The site on this DUF721 domain-containing protein from Barnesiella poses a problem of mixed chemistry. Its largely helical surface sets methionine, valine, leucine and isoleucine beside a tyrosine, glutamates and a lysine. A binder has to cover the greasy side chains without stranding the polar ones away from water or a partner.

The target sequence is: MQRKETQSIGDILDEILQTQKLDIGLDGARARQAWQETMGEVVAQYTEQLSYEKGTLIVTLTSAILRNELFMCRSQIIQKLNDKIGRQTIQNIIFK

The starting binder, a nanobody, is: DVQLQESGGGSVQAGGSLTLSCTASGLGEMVLATGWYRQAPGKERELIATIVNDDGTKYKDSVQGRFIITRDNTGDNTKSTVTLQMNRLKPEDTAVYYCNTLGLGKLESTWGQGTRVTVSS

Structure prediction before any mutation:
Amino acid sequence: MQRKETQSIGDILDEILQTQKLDIGLDGARARQAWQETMGEVVAQYTEQLSYEKGTLIVTLTSAILRNELFMCRSQIIQKLNDKIGRQTIQNIIFK
Amino acid sequence: DVQLQESGGGSVQAGGSLTLSCTASGLGEMVLATGWYRQAPGKERELIATIVNDDGTKYKDSVQGRFIITRDNTGDNTKSTVTLQMNRLKPEDTAVYYCNTLGLGKLESTWGQGTRVTVSS
Repeated sequence: MQRKETQSIGDILDEILQTQKLDIGLDGARARQAWQETMGEVVAQYTEQLSYEKGTLIVTLTSAILRNELFMCRSQIIQKLNDKIGRQTIQNIIFK
Repeated sequence: DVQLQESGGGSVQAGGSLTLSCTASGLGEMVLATGWYRQAPGKERELIATIVNDDGTKYKDSVQGRFIITRDNTGDNTKSTVTLQMNRLKPEDTAVYYCNTLGLGKLESTWGQGTRVTVSS
């Protein structure tokens, strides 16, 4: 009588790889959604483009004043965004 | 603590004008951006005008050319007042109007309590 065995080692490894691929693929969507939830609809009116690449959130703003003010708060923004996401998804923000 | 108070609502005939004010009070709080919203009965709250600092304005198409958002940066540094001049008002502008302000210190928005505007035909 053997213990129950519902997964092989290969199945477990495939599941881990699939889960990590999903997490990485969703980080961009999570970062973009956290931006909108944290910064709000008013800032969204001035956000021309929002993209995410390998830990960096790239924010293109149509207001130079808003861009400069948000850049001065960059560390606080990163902290609030990652807190909203629940993990350290964003390492840096580039304001264009 | 930043507190917002809207004022200037009331009843007006179609074609009339009203000026709404949004005053943020709270020493040391820098107001970065302010939005005016409105909520008509049975509808969702909608953003109709925004201003960043004192000149970055944007408007929803339904109010473009009729409403003017401005911010008073020439007065006392302990208060920030944003106004919404509403011209050529229509019955469909009837709503409760709210302001919402984003301050740099908390990166959280603050809402006012609302001011009612009624436009009769």

Numbering runs sequentially along each chain, not by an antibody convention, and every edit is to the binder. All structures and binding outcomes here are computed predictions, with no experiment behind them.

In the starting model, the binder's framework residues Tyr37 and Leu47 lie against target Glu41, while CDR2 gathers around target Tyr46. Binder Leu32 in CDR1 meets target Leu66 and Glu69, and Leu107 in CDR3 rests on target Met39, Gln76, Ile77 and Lys80. This design is the current lead at the outset.

The first candidate has isoleucine in place of Leu104 and glutamine in place of Ser109, both in CDR3. Its complex with the target is predicted to be far tighter. Position 104 moves from target Glu69 to Cys73. Serine had no stable partner, but the longer glutamine hydrogen-bonds to the backbone of target Glu37, and binder Glu108 gains a salt bridge with target Lys80. These polar links may anchor the loop, though the edits are not tested apart. Both carry forward.

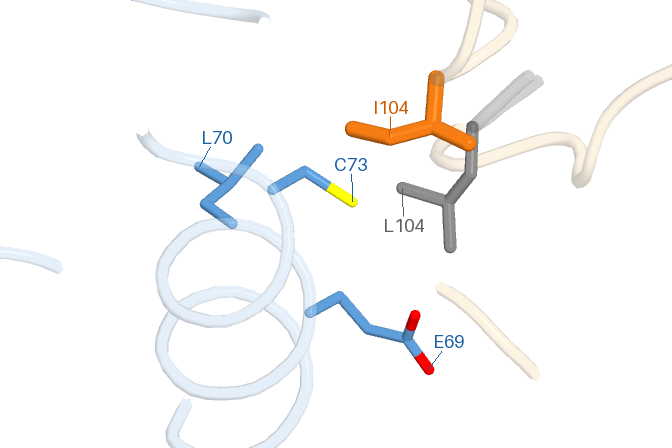
Isoleucine in place of Leu104 near target Glu69, Leu70 and Cys73, with the old side chain gray, the new one orange and target residues blue. Throughout, dashed lines are the polar contacts of just the one model drawn; a bond that most other predictions lack is treated as absent in the text.

Tryptophan in place of Val52, with arginine in place of Gln109, is predicted to be strongly unfavorable for binding. The variant finds no reliable position on the target, so its contacts cannot be read. Valine fitted against target Tyr46 and Leu66, where an indole may be too large, and arginine may not reproduce glutamine's bond to target Glu37.

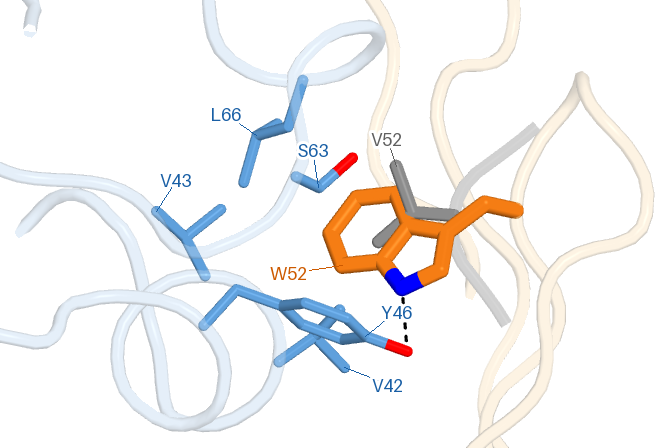
Tryptophan in place of Val52, with target Val42, Val43, Tyr46, Ser63 and Leu66.

With threonine in place of Leu32 and tyrosine in place of Val52, the nanobody is expected to prove a far inferior binder. Again no dependable complex emerges. Threonine is shorter and more polar than the leucine that covered target Leu66, Glu69 and Leu70. An aromatic residue at 52 is common to this candidate and the previous one, which hints at crowding there.

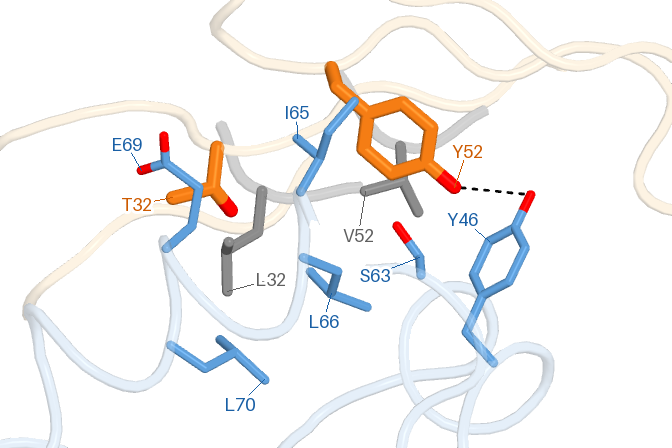
Tyrosine in place of Val52 and threonine in place of Leu32, with target Tyr46, Ser63, Ile65, Leu66, Glu69 and Leu70.

Next come tyrosine in place of Gly56 and glutamate in place of Leu102. The modelled complex is much weaker than the current lead's, and its geometry is uncertain. Gly56 made a backbone hydrogen bond to target Tyr46, and Leu102 lay against target Met39. A ring could distort the CDR2 backbone, and a carboxylate would be costly to bury against methionine.

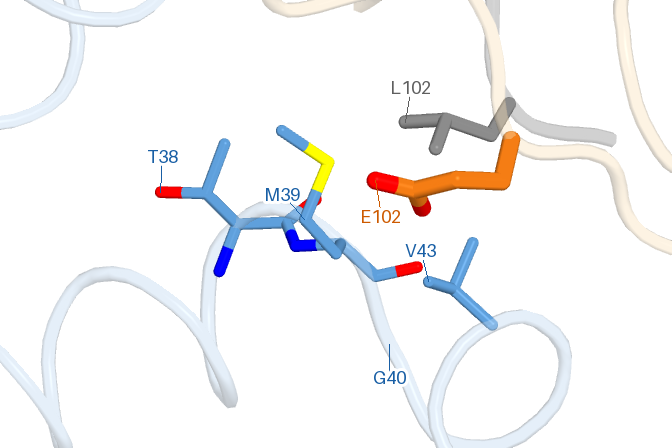
Glutamate in place of Leu102, laid onto the earlier design's pose, with target Thr38, Met39, Gly40 and Val43.

Leucine in place of Ile104, with arginine in place of Gly105, is predicted to be favorable for binding. The restored leucine touches target Cys73 as isoleucine did, and arginine only grazes target Gln76, as glycine did, so the contacts do not explain the gain. The result does suggest that isoleucine was not essential to the earlier advance. This candidate becomes the current lead.

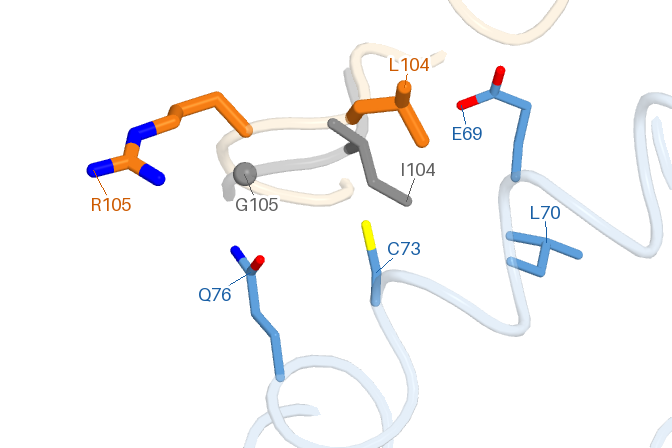
Leucine in place of Ile104 and arginine in place of Gly105, with target Glu69, Leu70, Cys73 and Gln76.

With glutamine in place of Leu32 and arginine in place of Ala33, the design is expected to be a roughly equivalent binder. Glutamine gives up leucine's packing on target Leu66, Glu69 and Leu70. Position 33 leaves target Val42, and its arginine reaches Leu66 and forms a salt bridge with Glu69. Binder Asp55 gains a hydrogen bond to target Ser63, while binder Lys58 loses its backbone bond to target Tyr46. Gains and losses appear to cancel, and the current lead stays.

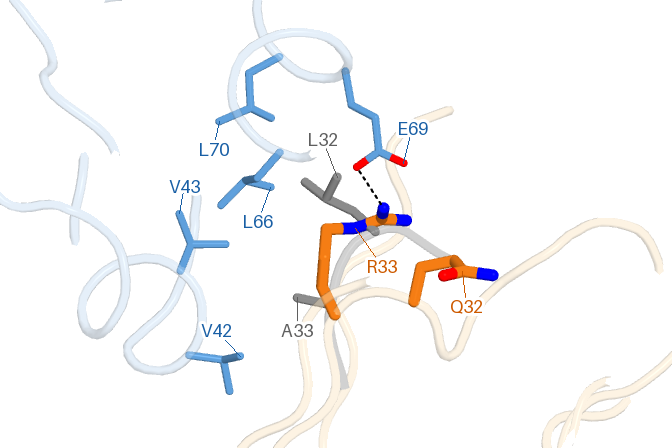
Arginine in place of Ala33 and glutamine in place of Leu32, with target Val42, Val43, Leu66, Glu69 and Leu70.

A candidate with methionine in place of both Gly56 and Lys58 forms a complex predicted to be far less tight. Met56 keeps the backbone bond to target Tyr46 and adds packing on Tyr46, Thr62 and Ser63. Met58 still lies along target Gln45 and Tyr46 but loses its backbone bond, and binder Gln109 lets go of target Glu37. Added nonpolar contact seems a poor trade for those hydrogen bonds.

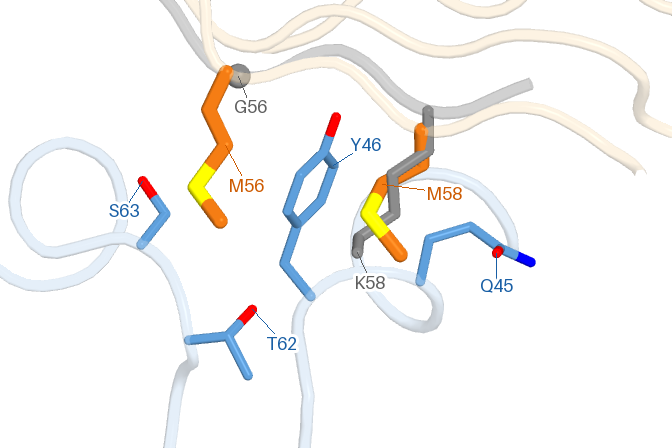
Methionine in place of Lys58 and Gly56, with target Gln45, Tyr46, Thr62 and Ser63.

Leucine in place of Ile51, with tyrosine in place of Leu107, is computed to be highly unfavorable for binding. Position 51 hardly meets target Tyr46 with either side chain. Tyr107 retains target Met39, Ile77 and Lys80 and adds Cys73, but binder Lys58 loses its backbone bond to target Tyr46. The larger ring may shift how the nanobody sits, although the edit at 51 could also disturb CDR2.

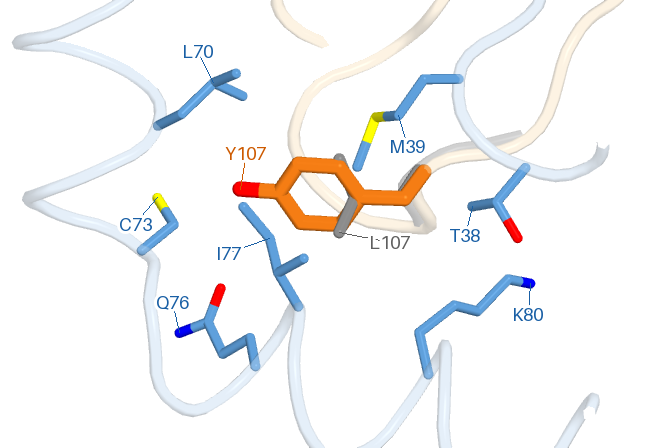
Tyrosine in place of Leu107, with target Thr38, Met39, Leu70, Cys73, Gln76, Ile77 and Lys80.

With phenylalanine in place of Asp55 and arginine in place of Lys58, the model gives an inferior binder. Phenylalanine settles against target Ile65, which aspartate only brushed. Arginine keeps the packing on target Gln45 and Tyr46 and exchanges the backbone bond to Tyr46 for hydrogen bonds to Thr62 and the Gln45 backbone. Binder Ala33 comes off target Val42. The interface looks richer, so the contacts give no clear reason for the decline.

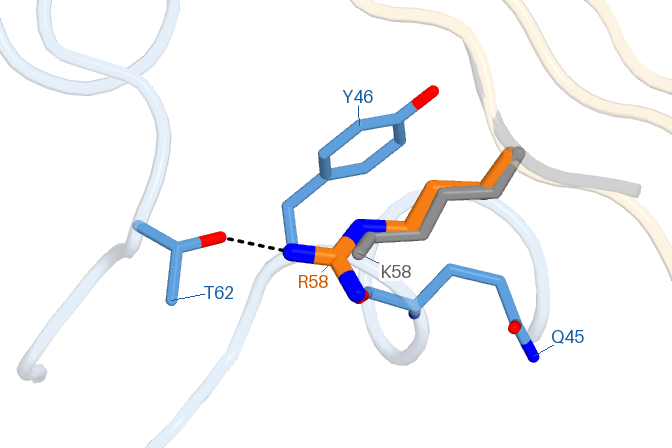
Arginine in place of Lys58, with target Gln45, Tyr46 and Thr62.

The variant with glutamate in place of Asp55 and valine in place of Leu102 is predicted to bind about as tightly as the current lead. Glutamate reaches target Ile65, and valine preserves the contact with target Met39, suggesting that a smaller hydrophobic residue can serve at 102. Binder Tyr37 takes over target Val42 from Ala33, and the Lys58 backbone bond to target Tyr46 disappears, so that bond is probably dispensable. Neither edit is kept.

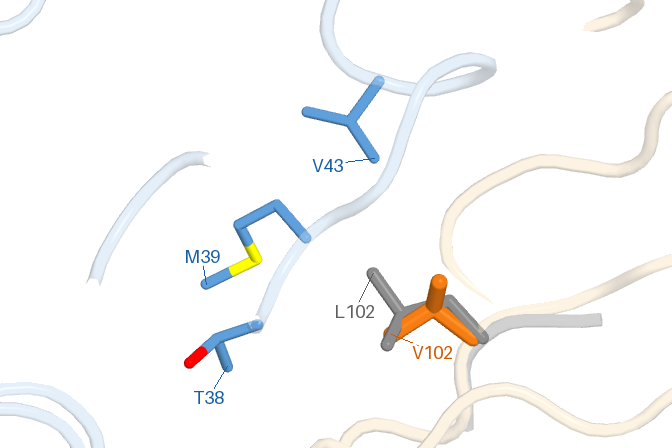
Valine in place of Leu102, with target Thr38, Met39 and Val43.

Glutamine in place of Thr50, with tyrosine in place of Leu107, is predicted to be very unfavorable for binding. Glutamine adds target Gln45 to its packing on Val42 and Tyr46 but lacks threonine's hydrogen bond to Tyr46. Tyr107 trades target Lys80 for Leu70 and Cys73, while binder Leu32 loses target Leu70 and Lys58 its backbone bond. Both Tyr107 candidates fare badly, which points to excess bulk there without isolating it.

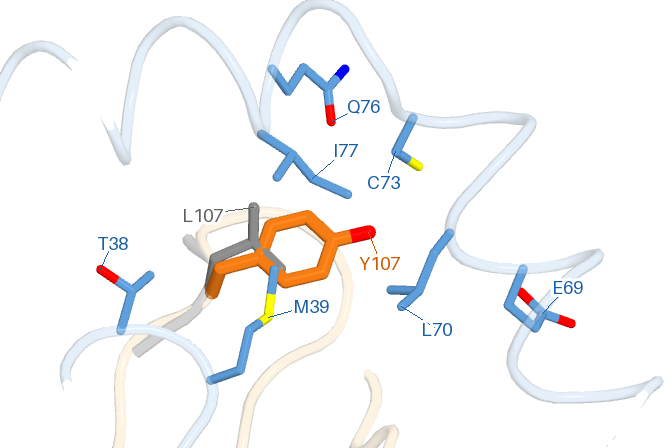
Tyrosine in place of Leu107, with target Thr38, Met39, Glu69, Leu70, Cys73, Gln76 and Ile77.

With leucine in place of Gly35 and isoleucine in place of Arg105, the nanobody is expected to be a much poorer binder. The model cannot place it with confidence. Gly35 only just reached target Val42, and Arg105 made scant contact with target Gln76. Glycine may leave room that leucine overfills, though the edit at 105 could contribute.

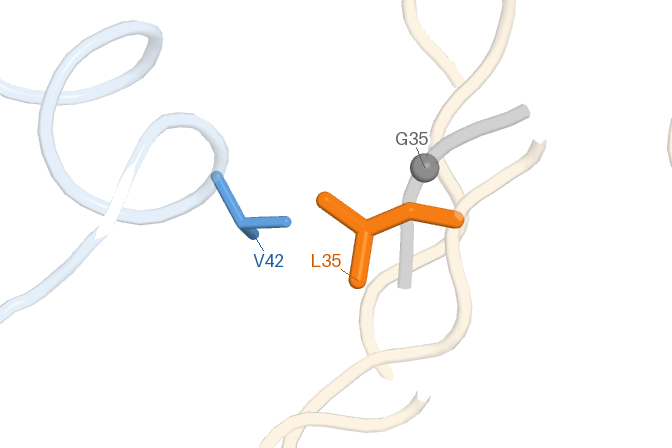
Leucine in place of Gly35, with target Val42.

With leucine in place of Met30 and tyrosine in place of Arg105, the complex is predicted to be about as tight as the current lead's. Position 30 loses a faint contact with target Glu69, and tyrosine merely skims target Cys73 and Gln76. Both positions seem peripheral, and a positive charge at 105 appears unnecessary. The current lead is unchanged.

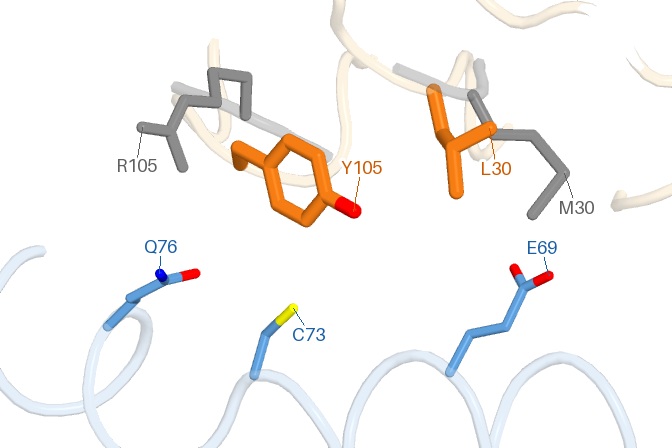
Tyrosine in place of Arg105 and leucine in place of Met30, with target Glu69, Cys73 and Gln76.

Proline in place of Ala33, with valine in place of Leu107, is computed to be favorable for binding. Position 33 shifts from target Val42 to Val43 and Leu66, while binder Leu32 withdraws from target Leu66, Glu69 and Leu70. Valine releases target Met39, keeps Ile77 and Lys80, and picks up Gln76. Binder Thr50 gains target Gln45, and binder Val52 gains target Ile65. These compact, nonpolar residues may let the surfaces sit closer, and both pass into the current lead.

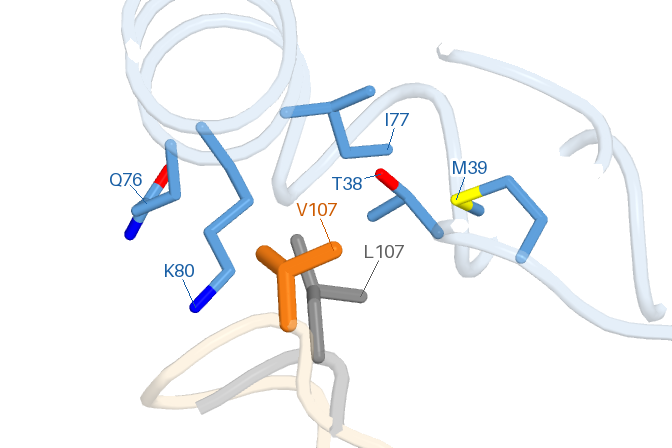
Valine in place of Leu107, with target Thr38, Met39, Gln76, Ile77 and Lys80.

With glycine in place of Thr57 and phenylalanine in place of Leu104, the design is expected to prove an essentially equivalent binder. The ring keeps target Glu69 and Cys73 and extends to Leu66 and Leu70. Position 57 loses its slight touch on target Tyr46, binder Gly56 loses its backbone bond to that tyrosine, and Thr50 leaves target Gln45. Broader CDR3 packing may offset a looser CDR2, and the current lead holds.

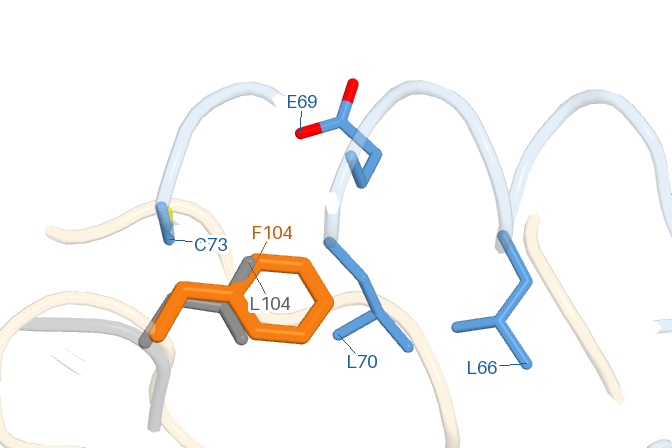
Phenylalanine in place of Leu104, with target Leu66, Glu69, Leu70 and Cys73.

The variant with threonine in place of Gly56 and isoleucine in place of Leu104 is predicted to bind less tightly. Both positions keep their partners, target Tyr46 for 56 and target Glu69 and Cys73 for 104. CDR2 rearranges, however: Val52 leaves target Ile65 and Leu66, and Asn53 hydrogen-bonds to target Glu69 while ceding Ile65 to binder Asp54. The lost hydrophobic packing may outweigh the new bond.

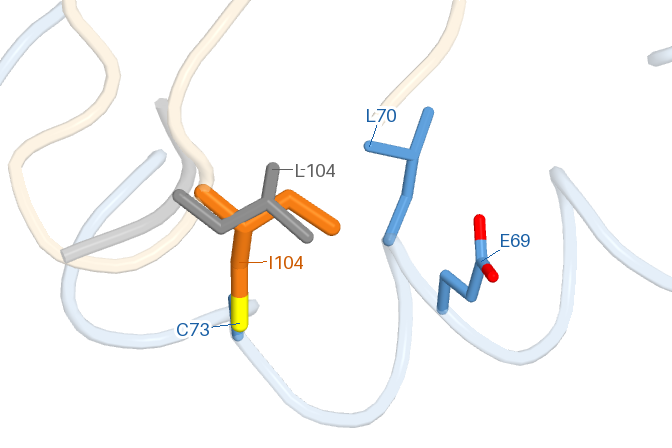
Isoleucine in place of Leu104, with target Glu69, Leu70 and Cys73.

The best design overall carries Pro33, Arg105, Val107 and Gln109, with Leu104 as at the start. Its interface is modelled confidently, and it is predicted to bind far better than the starting nanobody.

Its sequence is: DVQLQESGGGSVQAGGSLTLSCTASGLGEMVLPTGWYRQAPGKERELIATIVNDDGTKYKDSVQGRFIITRDNTGDNTKSTVTLQMNRLKPEDTAVYYCNTLGLRKVEQTWGQGTRVTVSS

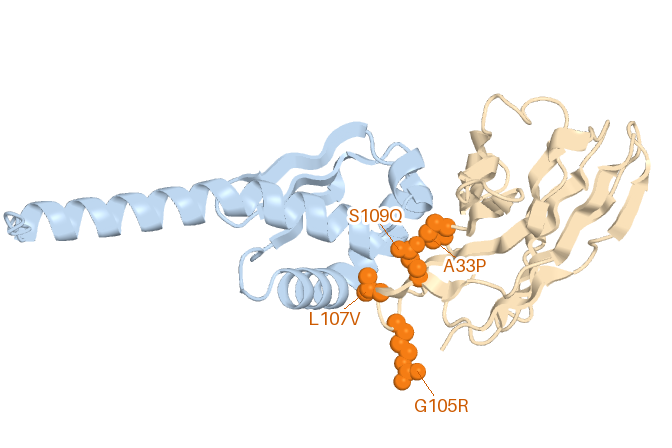
The final complex, with the target pale blue, the binder pale orange and side chains that differ from the start as orange spheres.

The predictions favor a close fit of modest side chains around target Val42, Tyr46 and Leu66. On the binder, that means Thr50 to hydrogen-bond with the tyrosine, a compact hydrophobic residue at 52, proline at 33, glycine at 56 and lysine at 58, with framework Tyr37 and Leu47 covering target Glu41 and Val42. In CDR3 they favor leucine or valine at 102 against target Met39, leucine or phenylalanine at 104 against target Glu69 and Cys73, a small aliphatic residue at 107 against target Ile77 and Lys80, and glutamine at 109 to reach the target Glu37 backbone.

They weigh against aromatic bulk at binder positions 52 and 107, replacing Gly35 or Gly56, and a negative charge at 102. Because the edits come in pairs, each preference is an inference. Across these models, extra contact alone does not bring tighter predicted binding, especially when it displaces existing packing or hydrogen bonds.